# Designing a minibinder against a Streptomyces DUF2199 protein

The surface covered by the binder is a stretch of β-strands and adjoining loops on a DUF2199 domain-containing protein from Streptomyces. It presents aromatic rings, polar amides and several arginines. The binder, an 84-residue miniprotein, meets it mainly with one helix and its fifth strand.

Target sequence: MPEHRQRIAYGTREADVVSPCGTVVELQWGPLDRLHIQERELVYGAMVWLFFAVDAHIKGRLRLQLEPGKELVFFNWRSPRETIDACRRPIYLDLGQSDQVEGQHLVLKLGRTYPQRGWLRGNGWLYTAESFHNWMAHSIPLTPWLPAQPREEHTAA

Starting binder sequence: MKKEVVISKLEKVGDRWIADVTSNDGKKKRYIIEPSEDKKSLIVYDENGKILYPFETDEDDDYSLDEIGALVEFAADYEEAVNN

All structures and binding effects here are model predictions, and experiments might show something different. Each trial mutates the baseline, the best design up to that point, and is compared with it. Mutations always refer to the binder.

## Trial 1: E56Y

E56Y greatly reduces predicted binding, and the baseline stays. Glu56, on the binder's fifth strand, packs against target Trp119 and makes a backbone hydrogen bond to target Arg121. With tyrosine, the model finds no reliable binding arrangement. A bulky, neutral ring may suit this arginine-rich area less well than a carboxylate.

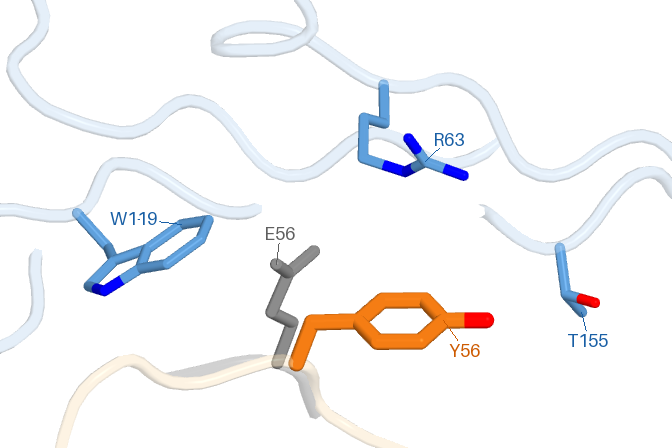
E56Y near target Arg63 and Trp119, with the old side chain gray, the new one orange and target residues blue. Here and below, any dashes link polar atoms that lie close in one sampled model; some don't hold up in repeat predictions, and the text doesn't count them.

## Trial 2: E67R

The helix mutation E67R is strongly disfavored by the calculation and is dropped. Binder Glu67 lies against target Gln116 and Arg117 and forms a salt bridge with the latter. The arginine variant cannot be placed confidently on the target. Charge reversal probably turns attraction to Arg117 into repulsion.

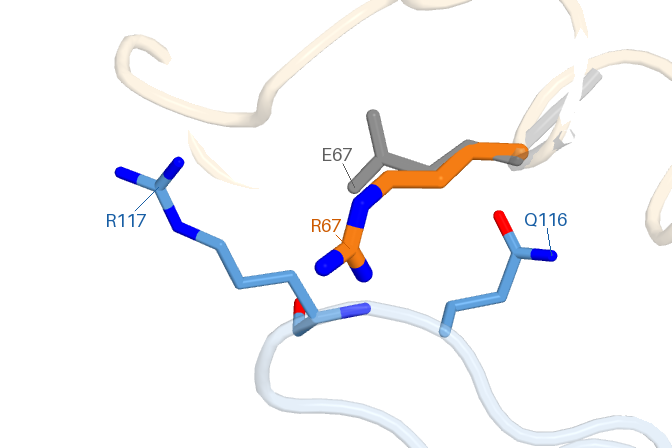
E67R with target Gln116 and Arg117.

## Trial 3: E67D, F74Y and A81V

Together, E67D, F74Y and A81V improve predicted binding, and all enter the baseline. Each lies on the helix. The shorter Asp67 stays against target Gln116 but trades the salt bridge for a hydrogen bond to the backbone of target Arg117.

Binder Tyr74 keeps the phenylalanine's packing against target Phe74, Tyr114, Arg121 and Gly122, and adds a hydrogen bond to target Asn76. Val81 retains alanine's contact with target Phe74 and its backbone hydrogen bond to target Lys70, and now packs against that lysine too. Nearby, binder Ala70 and Asp77 settle against target Tyr114, and Asp77 bonds to target Asn123. The gain cannot be assigned to any one mutation.

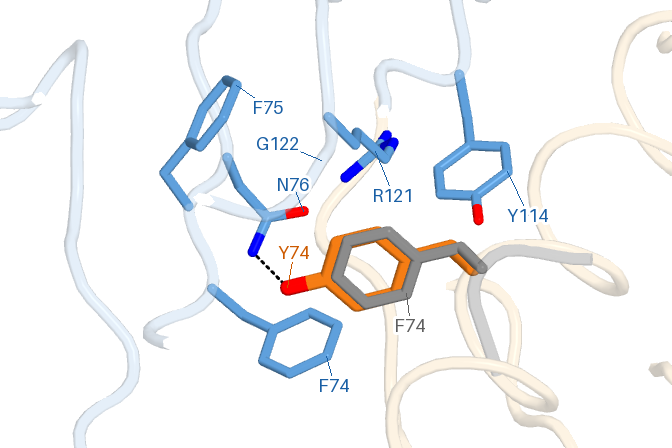
F74Y among target Phe74, Asn76, Tyr114, Arg121 and Gly122.

## Trial 4: K2R, D67E and L71H

With K2R, D67E and L71H, predicted binding is essentially unchanged, so the baseline stands. In the binder's N-terminal loop, Arg2 reaches target Leu72, whereas lysine has no lasting contact. Glu67 restores the salt bridge to target Arg117 but gives up aspartate's contacts. On the helix, His71 gains a hydrogen bond to target Gln116 while losing leucine's packing against target Arg121. These gains and losses may offset one another.

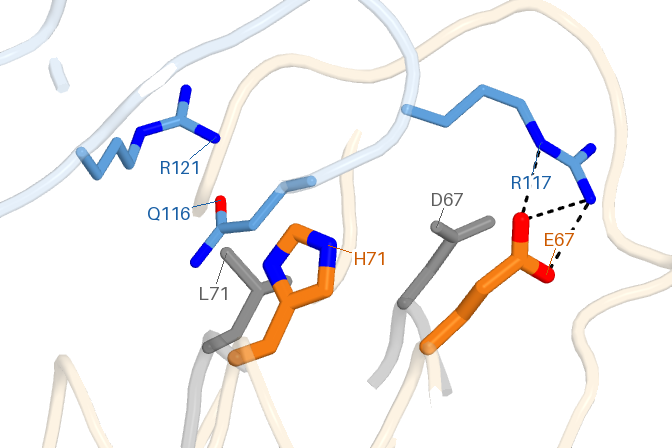
L71H and D67E with target Gln116, Arg117 and Arg121.

## Trial 5: D67I

Predicted affinity decreases sharply with D67I, which is discarded. Binder Asp67 hydrogen-bonds to the backbone of target Arg117, something an isoleucine side chain cannot do, and no dependable complex emerges. A branched hydrocarbon seems poorly suited to this polar edge of the site.

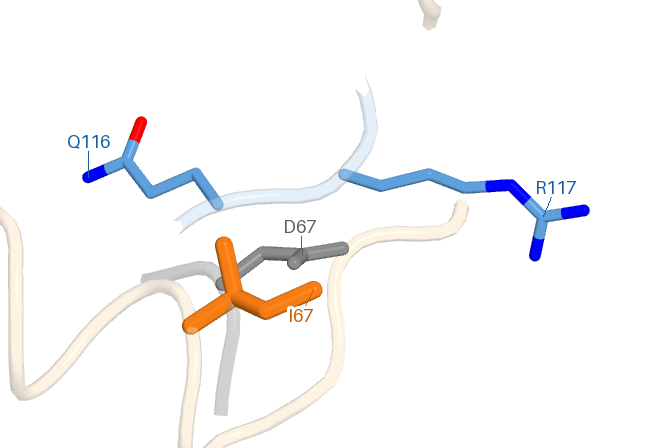
D67I beside target Gln116 and Arg117.

## Trial 6: Y74G

Y74G is computed to be highly unfavorable and is set aside. Binder Tyr74 nestles among target Phe74, Tyr114, Arg121 and Gly122 and bonds to Asn76. With glycine, the model no longer docks the binder convincingly. Removing the ring probably leaves a gap at the center of the interface, and glycine may also weaken the helix.

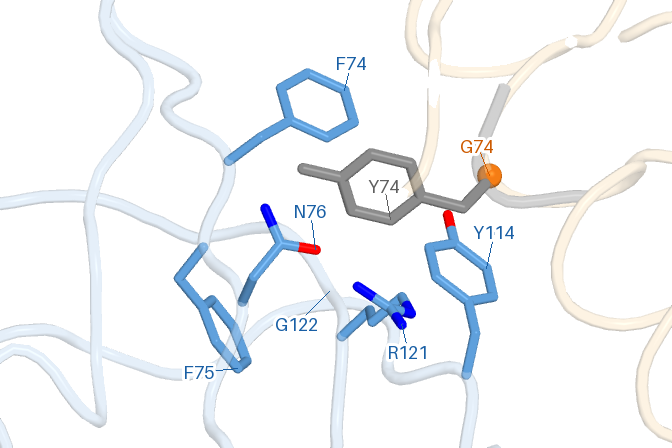
Y74G with target Phe74, Asn76, Tyr114, Arg121 and Gly122.

## Trial 7: D77G

D77G is expected to reduce affinity, so aspartate stays. From the helix, binder Asp77 packs against target Phe74 and Tyr114 and hydrogen-bonds to Tyr114 and Asn123. Glycine only grazes Phe74. Binder Tyr78 also loses its packing against target Glu67, and Val81 its backbone bond to target Lys70, suggesting that Asp77 helps seat this end of the helix.

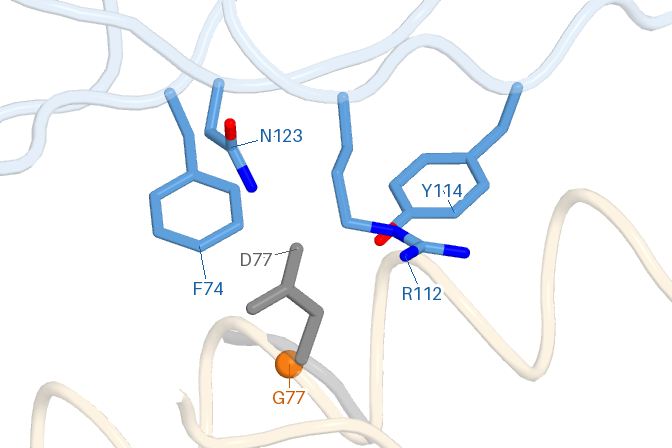
D77G with target Phe74, Tyr114 and Asn123.

## Trial 8: Y53H, D58M and Y74M

The combination of Y53H, D58M and Y74M reduces predicted binding and is not kept. On the binder's fifth strand, His53 still lies against target Gln65 and now hydrogen-bonds to it, but loses tyrosine's bond to target Asn76. In the following loop, Met58 rests on target Arg78, which aspartate only brushes.

Binder Met74 keeps the ring's packing partners but also lacks a bond to Asn76. Binder Glu73 and Asp77 gain salt bridges to target Arg112, while Asp67 and Asp77 lose other contacts. Leaving Asn76 without these partners may contribute, although no mutation is isolated here.

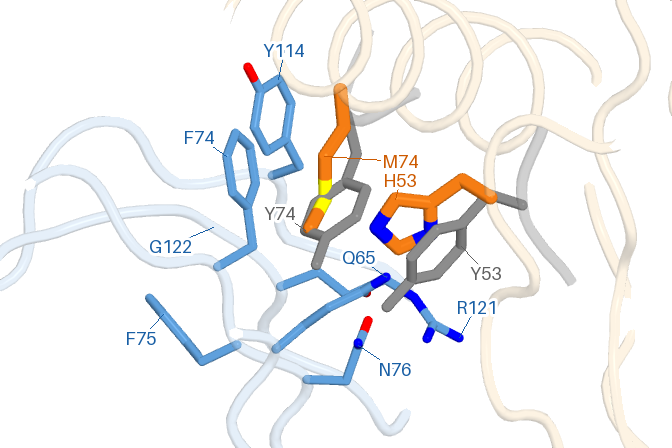
Y74M and Y53H with target Gln65, Phe74, Asn76 and Tyr114.

## Trial 9: Y74S

The calculation strongly disfavors Y74S, leaving the baseline in place. No trustworthy complex is predicted. Serine has a hydroxyl, but is probably too short to reach target Asn76 or fill the space between target Tyr114 and Arg121. Glycine behaves similarly, while phenylalanine and methionine preserve the packing, so bulk appears to be the first requirement.

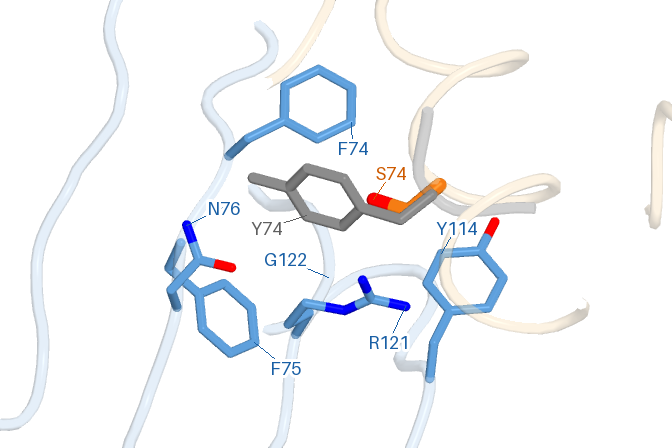
Y74S with target Phe74, Asn76, Tyr114 and Arg121.

## Trial 10: E4G

E4G leaves predicted affinity about the same and is not adopted. Binder Glu4, in the N-terminal loop, makes only glancing contact with target Arg112, as does glycine. In this baseline, the side chain apparently contributes little.

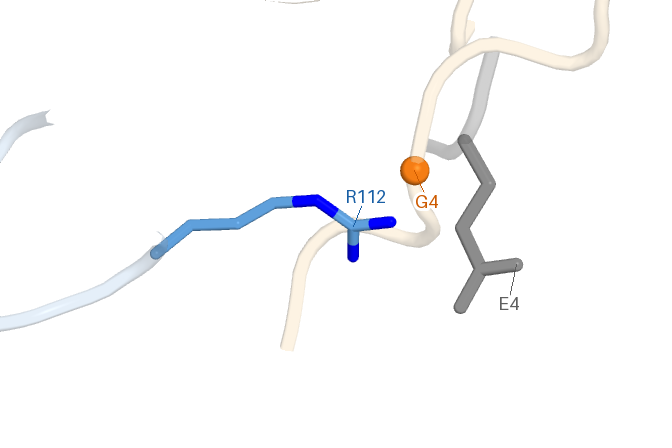
E4G near target Arg112.

## Trial 11: E73L

E73L is expected to enhance affinity and joins the baseline. Both side chains pack from the helix against target Tyr114, but leucine offers a nonpolar surface, plausibly a better partner for an aromatic ring than a charged group. Binder Tyr74 also gains packing against target Asn76, while binder Tyr53 loses its packing against target Gln65.

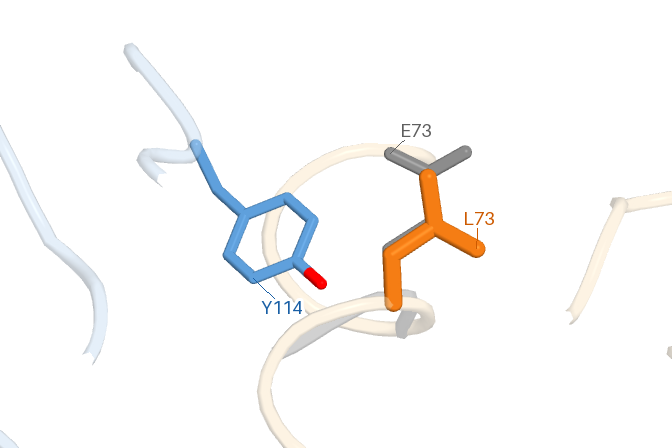
E73L against target Tyr114.

## Trial 12: D67Y

Predicted binding holds roughly steady with D67Y, and Asp67 is retained. Tyrosine still packs against target Gln116. It replaces the hydrogen bond to the backbone of target Arg117 with one to target Arg121 and a backbone bond to Gln116, while several contacts shift elsewhere. A negative charge therefore seems optional here. The tolerated glutamate, aspartate and tyrosine can all hydrogen-bond, unlike isoleucine, and none has arginine's positive charge.

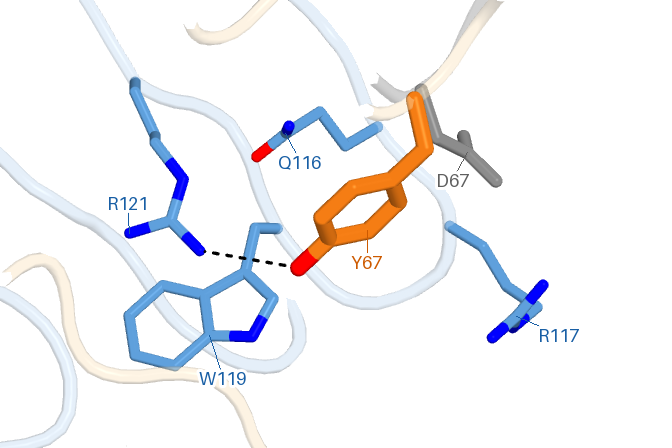
D67Y with target Gln116, Arg117 and Arg121.

## Trial 13: L73I

L73I causes a large decrease in predicted affinity and is rejected. Isoleucine packs against target Tyr114 just as leucine does. Binder Asp77 loses its packing there and takes over from binder Glu4 in a salt bridge to target Arg112, while binder Tyr53 and Tyr74 gain contacts with target Gln65. These shifts do not explain the size of the drop. Isoleucine's branch next to the backbone may fit the helix less well.

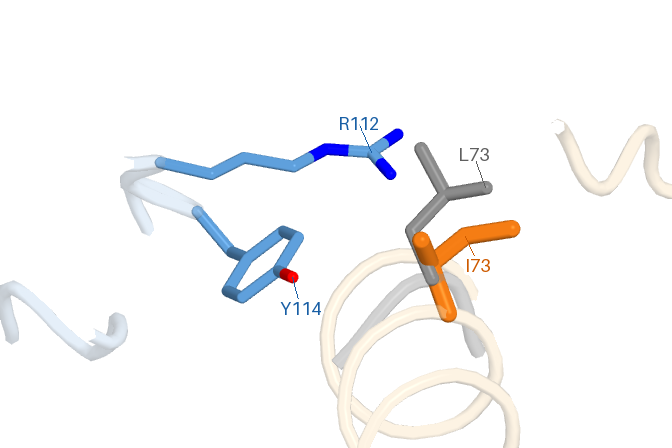
L73I with target Arg112 and Tyr114.

## Trial 14: L73S

L73S is computed to be unfavorable, so leucine remains. Serine still touches target Tyr114, and binder Tyr78 gains a hydrogen bond to target Gln65, but a small polar side chain presumably covers less of the Tyr114 ring. Taken with glutamate and isoleucine, this suggests that both nonpolar surface and shape matter at binder position 73.

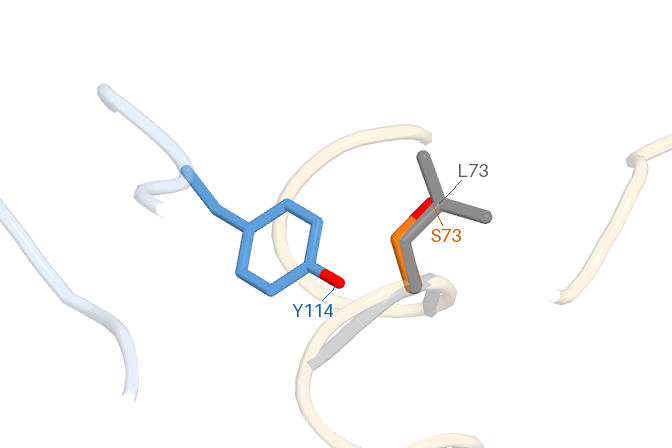
L73S beside target Tyr114.

## Trial 15: A70K

Predicted affinity increases with A70K, which is carried forward. On the helix, alanine reaches only target Tyr114. Lysine extends along target Tyr114, Pro115 and Gln116 and hydrogen-bonds to the Pro115 backbone. Its long hydrocarbon stem and terminal amine probably suit a surface that offers both packing and an exposed carbonyl.

The neighbors adjust as well. Binder Asp67 exchanges its earlier contacts for a backbone bond to Gln116. Tyr74 of the binder loses packing against target Asn76 but bonds to the backbone of target Phe75, and binder Asp77 forms a salt bridge with target Arg112.

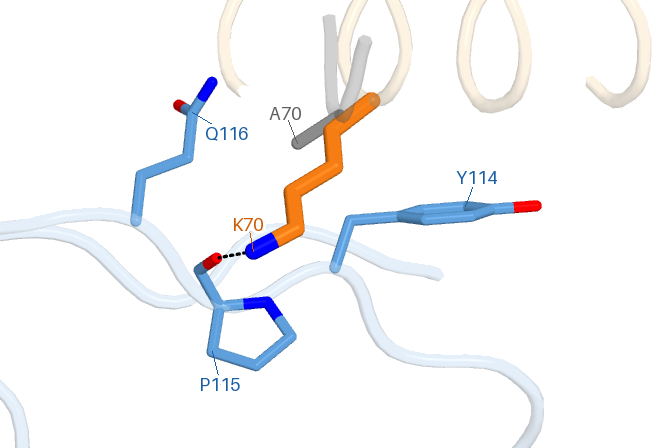
A70K with target Tyr114, Pro115 and Gln116.

## Trial 16: K2L

K2L is favored by the calculation and becomes part of the baseline. Binder Lys2 has no persistent partner, and in the starting design it sits near the like charge of target Arg112. Leucine packs against both target Leu72 and Arg112. The benefit may come from added nonpolar contact together with the removal of a positive charge.

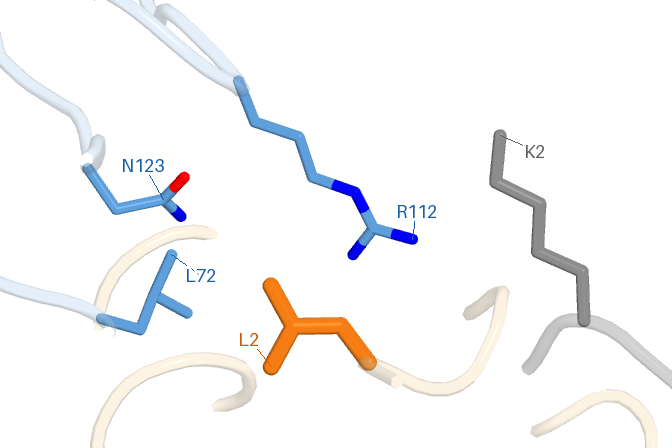
K2L near target Leu72 and Arg112, with the old binder laid onto the new pose.

## Trial 17: E56D

E56D has no appreciable effect on predicted binding, and the baseline keeps glutamate. Binder Glu56 now forms a salt bridge with target Arg63. Aspartate preserves this and the backbone bond to target Arg121, but loses the packing against target Trp119. Given the tyrosine result, the acidic group appears to matter more than its reach.

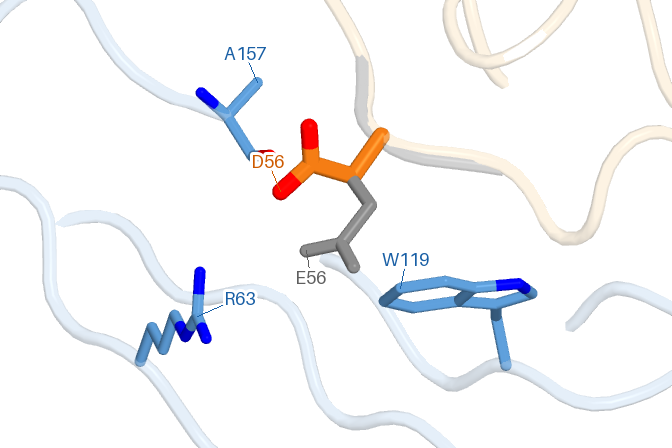
E56D with target Arg63 and Trp119.

## The resulting design

The best design carries K2L, E67D, A70K, E73L, F74Y and A81V. Its predicted binding is greatly improved over the start, and its interface is modelled with confidence.

Final binder sequence: MLKEVVISKLEKVGDRWIADVTSNDGKKKRYIIEPSEDKKSLIVYDENGKILYPFETDEDDDYSLDDIGKLVLYAADYEEVVNN

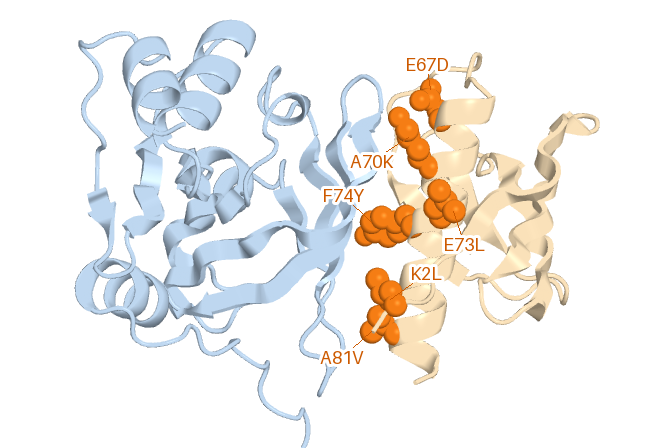
The whole final complex, with the target pale blue, the binder pale orange and side chains that differ from the start as orange spheres.

## What this target wants from a binder

The predictions favor a helix anchored by a large side chain at binder position 74. Tyrosine there fits among target Phe74, Tyr114, Arg121 and Gly122 and hydrogen-bonds to Asn76. Around target Tyr114, they favor leucine at binder position 73, lysine at 70 and aspartate at 77. Binder Leu71, Tyr78 and Val81 extend the modelled contact, though none is tested alone.

At the edges, the calculations prefer an acid at binder position 56 near target Arg63, a hydrogen-bonding side chain without positive charge at 67, and leucine at 2 against target Leu72 and Arg112. They disfavor glycine or serine at 74, glycine at 77, isoleucine or serine at 73, arginine or isoleucine at 67, and tyrosine at 56.